# Designing an antibody Fv against an ATP synthase delta/epsilon domain protein

Our target is the ATP synthase F1 complex delta/epsilon subunit N-terminal domain-containing protein from a Bacteroidales bacterium.

Target sequence: MSIYVELINPTKIIYKGEVDTIWLPGIVSPFQVLPNHAPLLSVLDKGTIKIKINDQFKNFDIDGGIVEVKNNKLRVLID

Starting Fv, numbered sequentially along its heavy (H:) and light (L:) chains: VH: EVQLEESGGGLVTPGGSLRLSCAASGYNFEFQLMSWVRQTPEKRLEWVAFIISDDLFNSYPDTVKGRFTISRDDAKNTLYLQMSSLQSEDTAMYYCTRGYDLRIDYWGRGTTLTVSS VL: QAVVTQESALTTSPGETVTLTCRSSTGAITKIHSPNWVQEKPDHLFTGLIGAKNKRLAGVPVRFSGSLIGGKAALTITGAQTEDEAIYFCALWINPRWVFGGGTKLTVL

Every structure here is computed, so take each effect on binding as a prediction rather than a measurement.

## Design 1: L:K53->Y

In the L:K53->Y variant, the predicted hold on the target is essentially unchanged. This CDR-L2 lysine makes a salt bridge with D79 and a backbone hydrogen bond to D63 (unprefixed residues are the target's). Tyrosine keeps neither, so both seem dispensable. The starting Fv remains our reference, the best design so far.

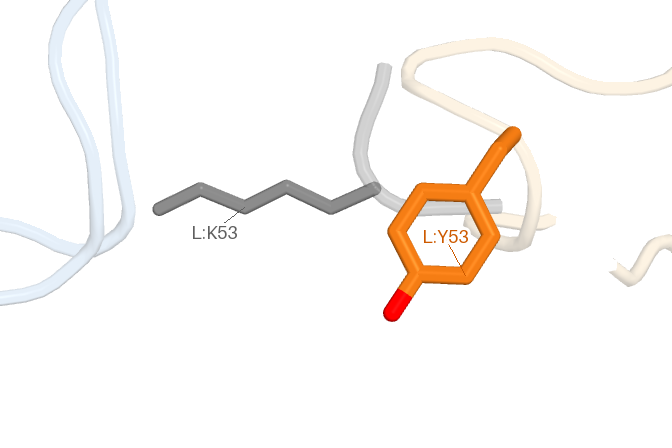
L:K53->Y, with the old binder overlaid on the new pose, the old side chain gray and the new orange; target residues, blue in these close-ups, are too distant to appear. Only one of the repeated predictions is pictured each time, with dashes for its possible hydrogen bonds; the text counts only contacts that most of the models share.

## Design 2: L:K31->V and L:N95->Y

We have reason to expect that L:K31->V with L:N95->Y makes binding much weaker. In the reference, L:K31 of CDR-L1 lies against I27 and pairs with D45, while L:N95 of CDR-L3 hydrogen-bonds to the L41 backbone. The variant cannot be placed reliably on the target, and we cannot tell which edit is responsible.

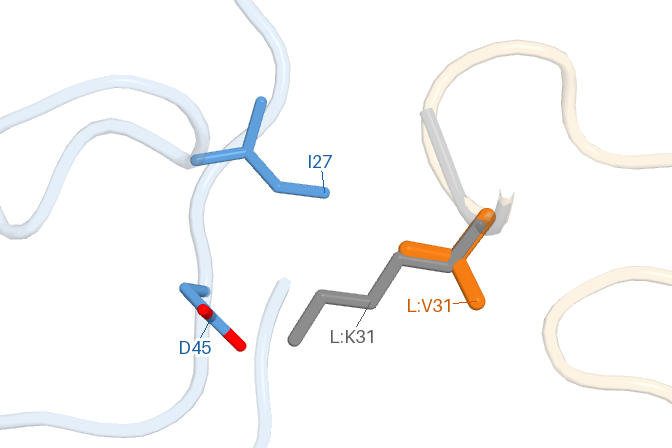
L:K31->V, overlaid on the earlier pose, with I27 and D45.

## Design 3: H:D101->S

With H:D101->S, the modelled grip tightens greatly. This CDR-H3 aspartate rests against G65 and I66, close to the negatively charged D79. Serine hydrogen-bonds to D79 instead, so we have probably traded repulsion for attraction. This becomes the reference.

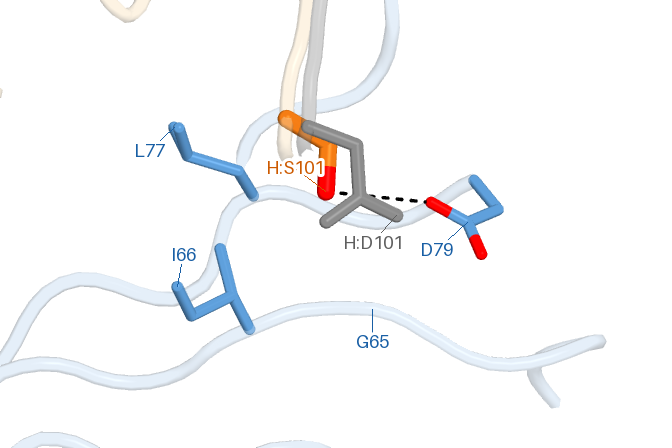
H:D101->S with G65, I66, L77 and D79.

## Design 4: L:I32->G and L:I94->Y

With L:I32->G and L:I94->Y, the predicted hold is stronger. Glycine gives up most of the CDR-L1 contact with I27 and V43, and neither residue at L:94 in CDR-L3 engages the target consistently. The contacts don't explain the gain. We carry both edits forward.

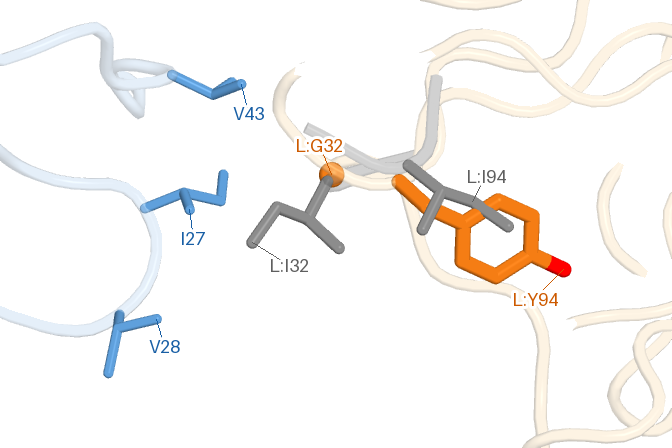
L:I32->G and L:I94->Y with I27, V28 and V43.

## Design 5: H:F31->Y

We expect H:F31->Y to make binding neither stronger nor weaker. In CDR-H1, phenylalanine touches I8, I13 and R75. Tyrosine retains only I8, suggesting that the other two contacts add little. The reference stands.

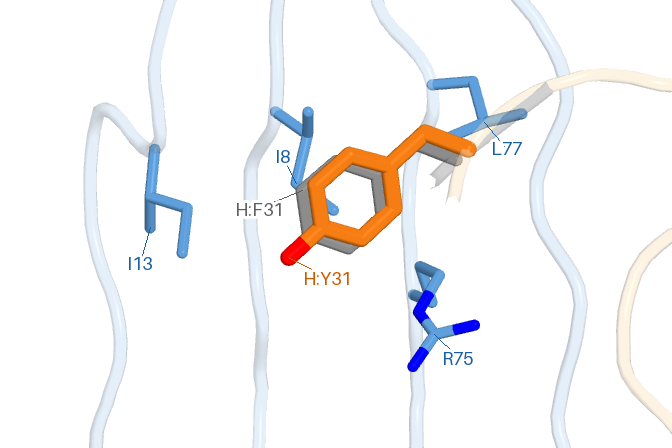
H:F31->Y with I8, I13, R75 and L77.

## Design 6: H:F31->E

The predicted grip of the H:F31->E variant loosens. Where the ring made firm contact, glutamate only grazes I8, I13 and L77. It may bring a charge toward these nonpolar residues without finding a compensating partner. We keep phenylalanine.

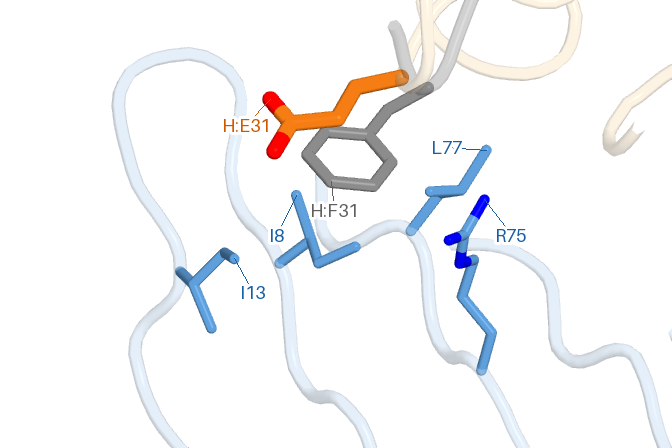
H:F31->E with I8, I13, R75 and L77.

## Design 7: H:L56->H and H:L102->K

With H:L56->H and H:L102->K, the computed hold is much weaker. In CDR-H2, H:56 trades contact with E68 for a backbone hydrogen bond to K70. In CDR-H3, lysine keeps leucine's contact with I66 and adds V43 and a hydrogen bond to the G65 backbone. Burying its charge may cost more than these contacts repay, though the edits are untested separately.

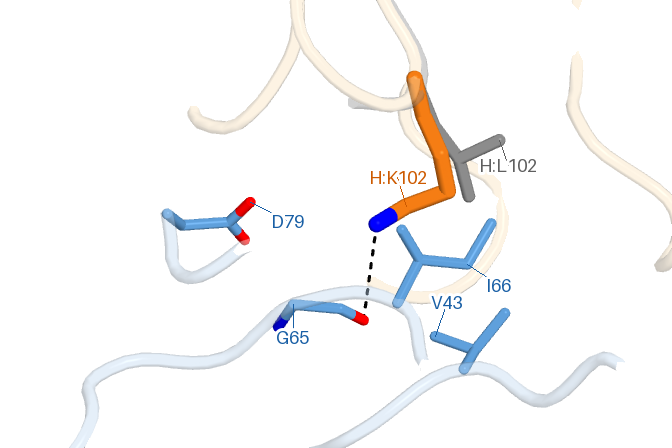
H:L102->K with V43, G65, I66 and D79.

## Design 8: H:L56->Q, H:Y100->W and L:I29->V

There is reason to expect that H:L56->Q, H:Y100->W and L:I29->V together make binding stronger. Glutamine leaves E68 to lie against K70, forming a backbone hydrogen bond. In CDR-H3, tryptophan covers I8, N9, P10 and L77, keeping tyrosine's hydrogen bond to the I78 backbone but losing the one to I8. L:29 makes no lasting contact either way.

Nearby, H:F57 gains V69 and K70, while H:D55 loses its salt bridge with K73. Better packing may explain the gain, but we cannot credit one edit. All three enter the reference.

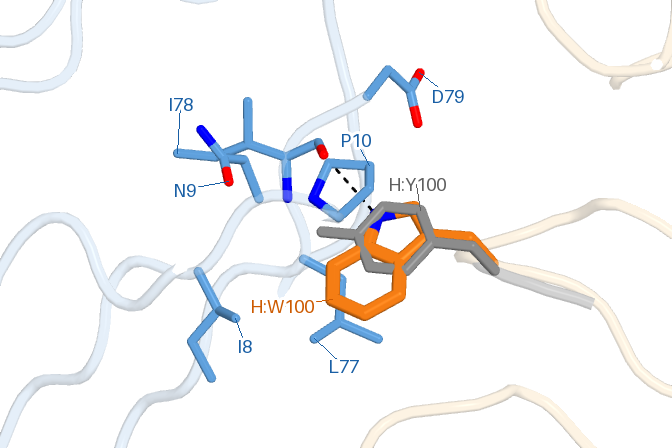
H:Y100->W with I8, N9, P10, L77, I78 and D79.

## Design 9: H:F57->D and H:L102->A

With H:F57->D and H:L102->A, the modelled grip loosens sharply. The CDR-H2 ring spans P39, L40, L41, E68, V69 and K70. Aspartate abandons that surface, pairing with R75 but approaching the like charge of E68. Alanine scarcely reaches I66. Both losses of packing plausibly contribute.

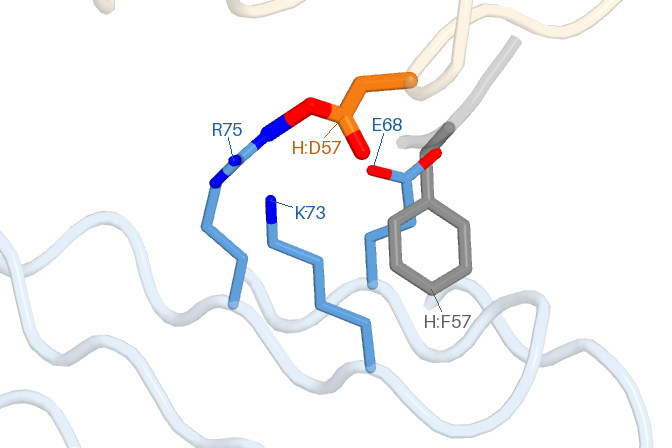
H:F57->D, with the old binder overlaid on the new pose, beside E68, K73 and R75.

## Design 10: H:S53->D and H:W100->M

With H:S53->D and H:W100->M, the predicted hold is weaker. The CDR-H2 serine hydrogen-bonds to both E68 and R75, whereas aspartate attracts R75 and should repel E68. Methionine retains tryptophan's packing partners but cannot make its hydrogen bond to I78. Either change could be costly.

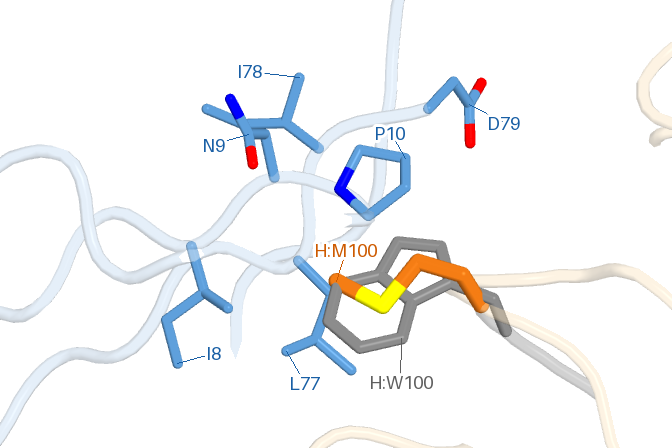
H:W100->M with I8, N9, P10, L77, I78 and D79.

## Design 11: H:F57->R

We expect H:F57->R to make binding weaker. Arginine only brushes the surface that phenylalanine covered, and H:Q56 loses its backbone hydrogen bond to K70. This lone edit suggests that the patch around L41 prefers a nonpolar ring to a flexible, charged chain.

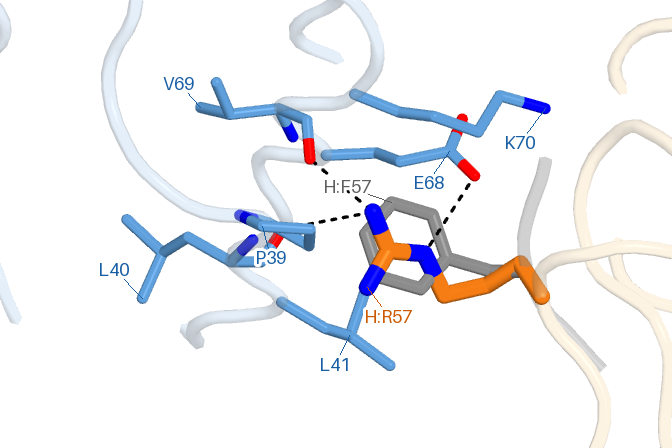
H:F57->R with P39, L40, L41, E68, V69 and K70.

## Design 12: H:F31->A and H:F50->L

With H:F31->A and H:F50->L, the predicted grip neither tightens nor loosens. Alanine loses I8 and scarcely meets R75, while leucine, in CDR-H2, lets go of L41. Apparently neither ring is essential, but the reference stays.

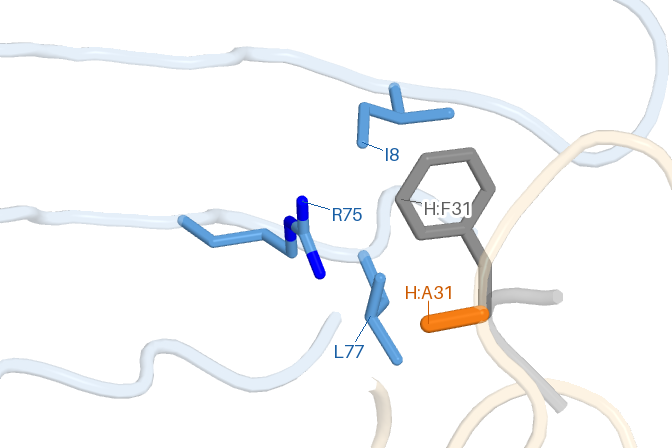
H:F31->A with I8, R75 and L77.

## Design 13: H:I52->A, H:S101->G and L:N95->L

With H:I52->A, H:S101->G and L:N95->L, the computed hold is about the same. Alanine loses the CDR-H2 contact with L41, while L:L95 settles against L41 in place of a hydrogen bond. Glycine gives up the bond to D79, hinting that removing aspartate mattered most in Design 3, although the other edits could be compensating.

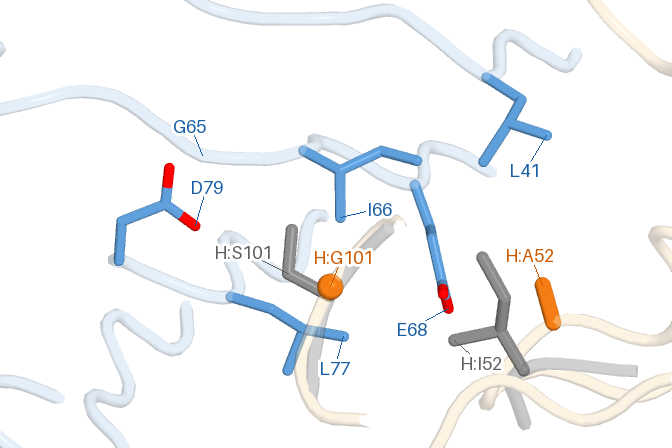
H:I52->A and H:S101->G with L41, G65, I66, E68, L77 and D79.

## Design 14: H:F31->L

H:F31->L should leave predicted binding neither stronger nor weaker. Leucine preserves contact with I8 and R75 and adds L77, so an aliphatic side chain seems to serve as well as a ring. We retain the reference.

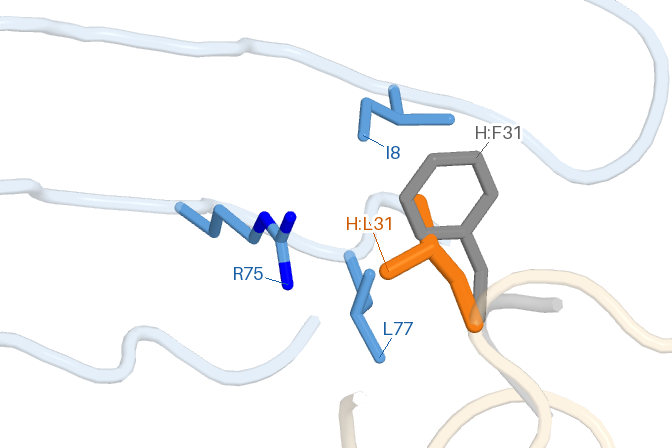
H:F31->L with I8, R75 and L77.

## Design 15: H:S101->K and L:K31->H

With H:S101->K and L:K31->H, the modelled grip loosens sharply. The new lysine pairs with D79 and presses against G65, L77 and I78, perhaps crowding the site. Histidine loses both I27 and the D45 salt bridge, and H:Q56 loses its bond to K70. We cannot apportion the damage between the edits.

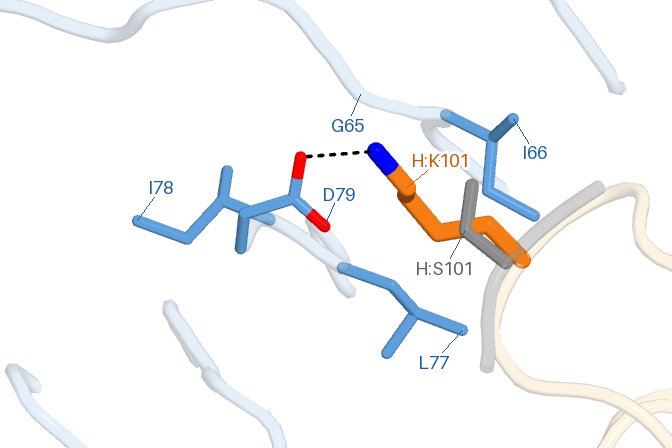
H:S101->K with G65, I66, L77, I78 and D79.

## Design 16: H:L102->E

In the H:L102->E variant, the predicted hold is weaker. Glutamate still touches I66 but brings negative charge near D79. That repulsion, echoing the original H:D101, probably outweighs the backbone hydrogen bonds gained elsewhere.

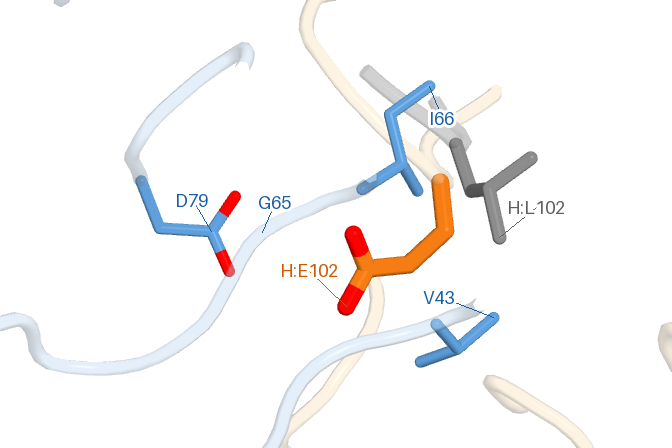
H:L102->E with V43, G65, I66 and D79.

## Design 17: H:F31->D, H:Q56->R and L:A52->K

We expect H:F31->D, H:Q56->R and L:A52->K together to leave binding about where it was. Aspartate trades packing for a salt bridge with R75. Arginine keeps the backbone bond to K70, reaches K73 and pairs with E68. In CDR-L2, lysine pairs with D79, which alanine hardly reached, and bonds to the G65 backbone. The cost of shedding water may offset these new charge pairs.

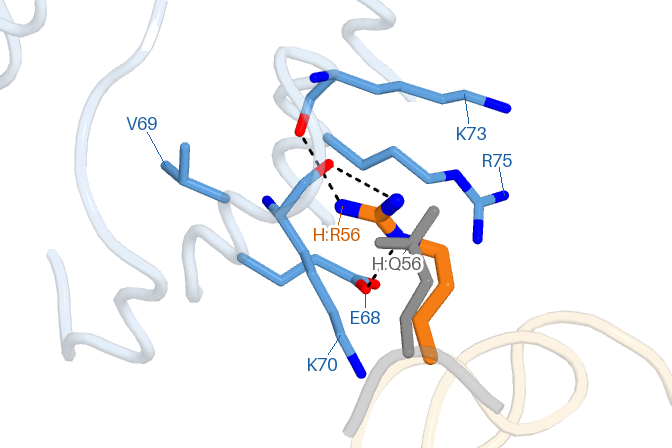
H:Q56->R with E68, V69, K70, K73 and R75.

## What this target wants

Design 8 is our best overall, predicted to bind far better than the start, with a confidently modelled interface. It carries H:L56->Q, H:Y100->W, H:D101->S, L:I29->V, L:I32->G and L:I94->Y.

Final sequence: VH: EVQLEESGGGLVTPGGSLRLSCAASGYNFEFQLMSWVRQTPEKRLEWVAFIISDDQFNSYPDTVKGRFTISRDDAKNTLYLQMSSLQSEDTAMYYCTRGWSLRIDYWGRGTTLTVSS VL: QAVVTQESALTTSPGETVTLTCRSSTGAVTKGHSPNWVQEKPDHLFTGLIGAKNKRLAGVPVRFSGSLIGGKAALTITGAQTEDEAIYFCALWYNPRWVFGGGTKLTVL

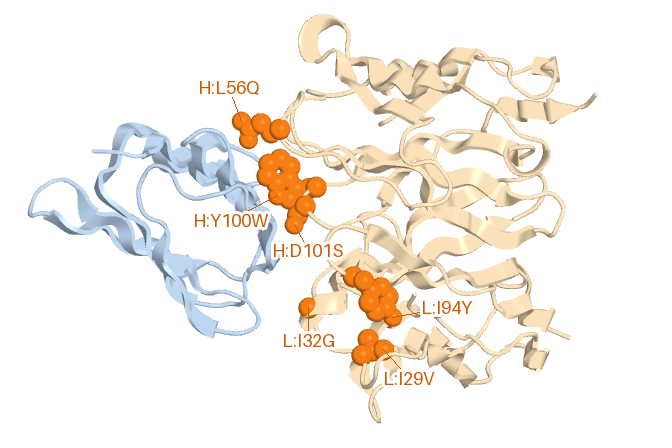
The final complex, with the target pale blue, the binder pale orange and the changed side chains as orange spheres.

The predictions favor a nonpolar ring at H:57 over the L41 patch, leucine at H:102 against I66, and a small, neutral residue at H:101 beside D79. On evidence from combined edits, they also favor tryptophan at H:100 by P10 and L77, serine at H:53 between E68 and R75, and lysine at L:31 facing D45. H:31 accepts varied side chains, though glutamate fares worse, and H:50, H:52 and L:53 appear forgiving.

They argue against acidic residues near D79 and against charges at H:57 or H:102. Extra salt bridges bring no predicted gain in these designs, so preserve the nonpolar contacts and relieve repulsion first.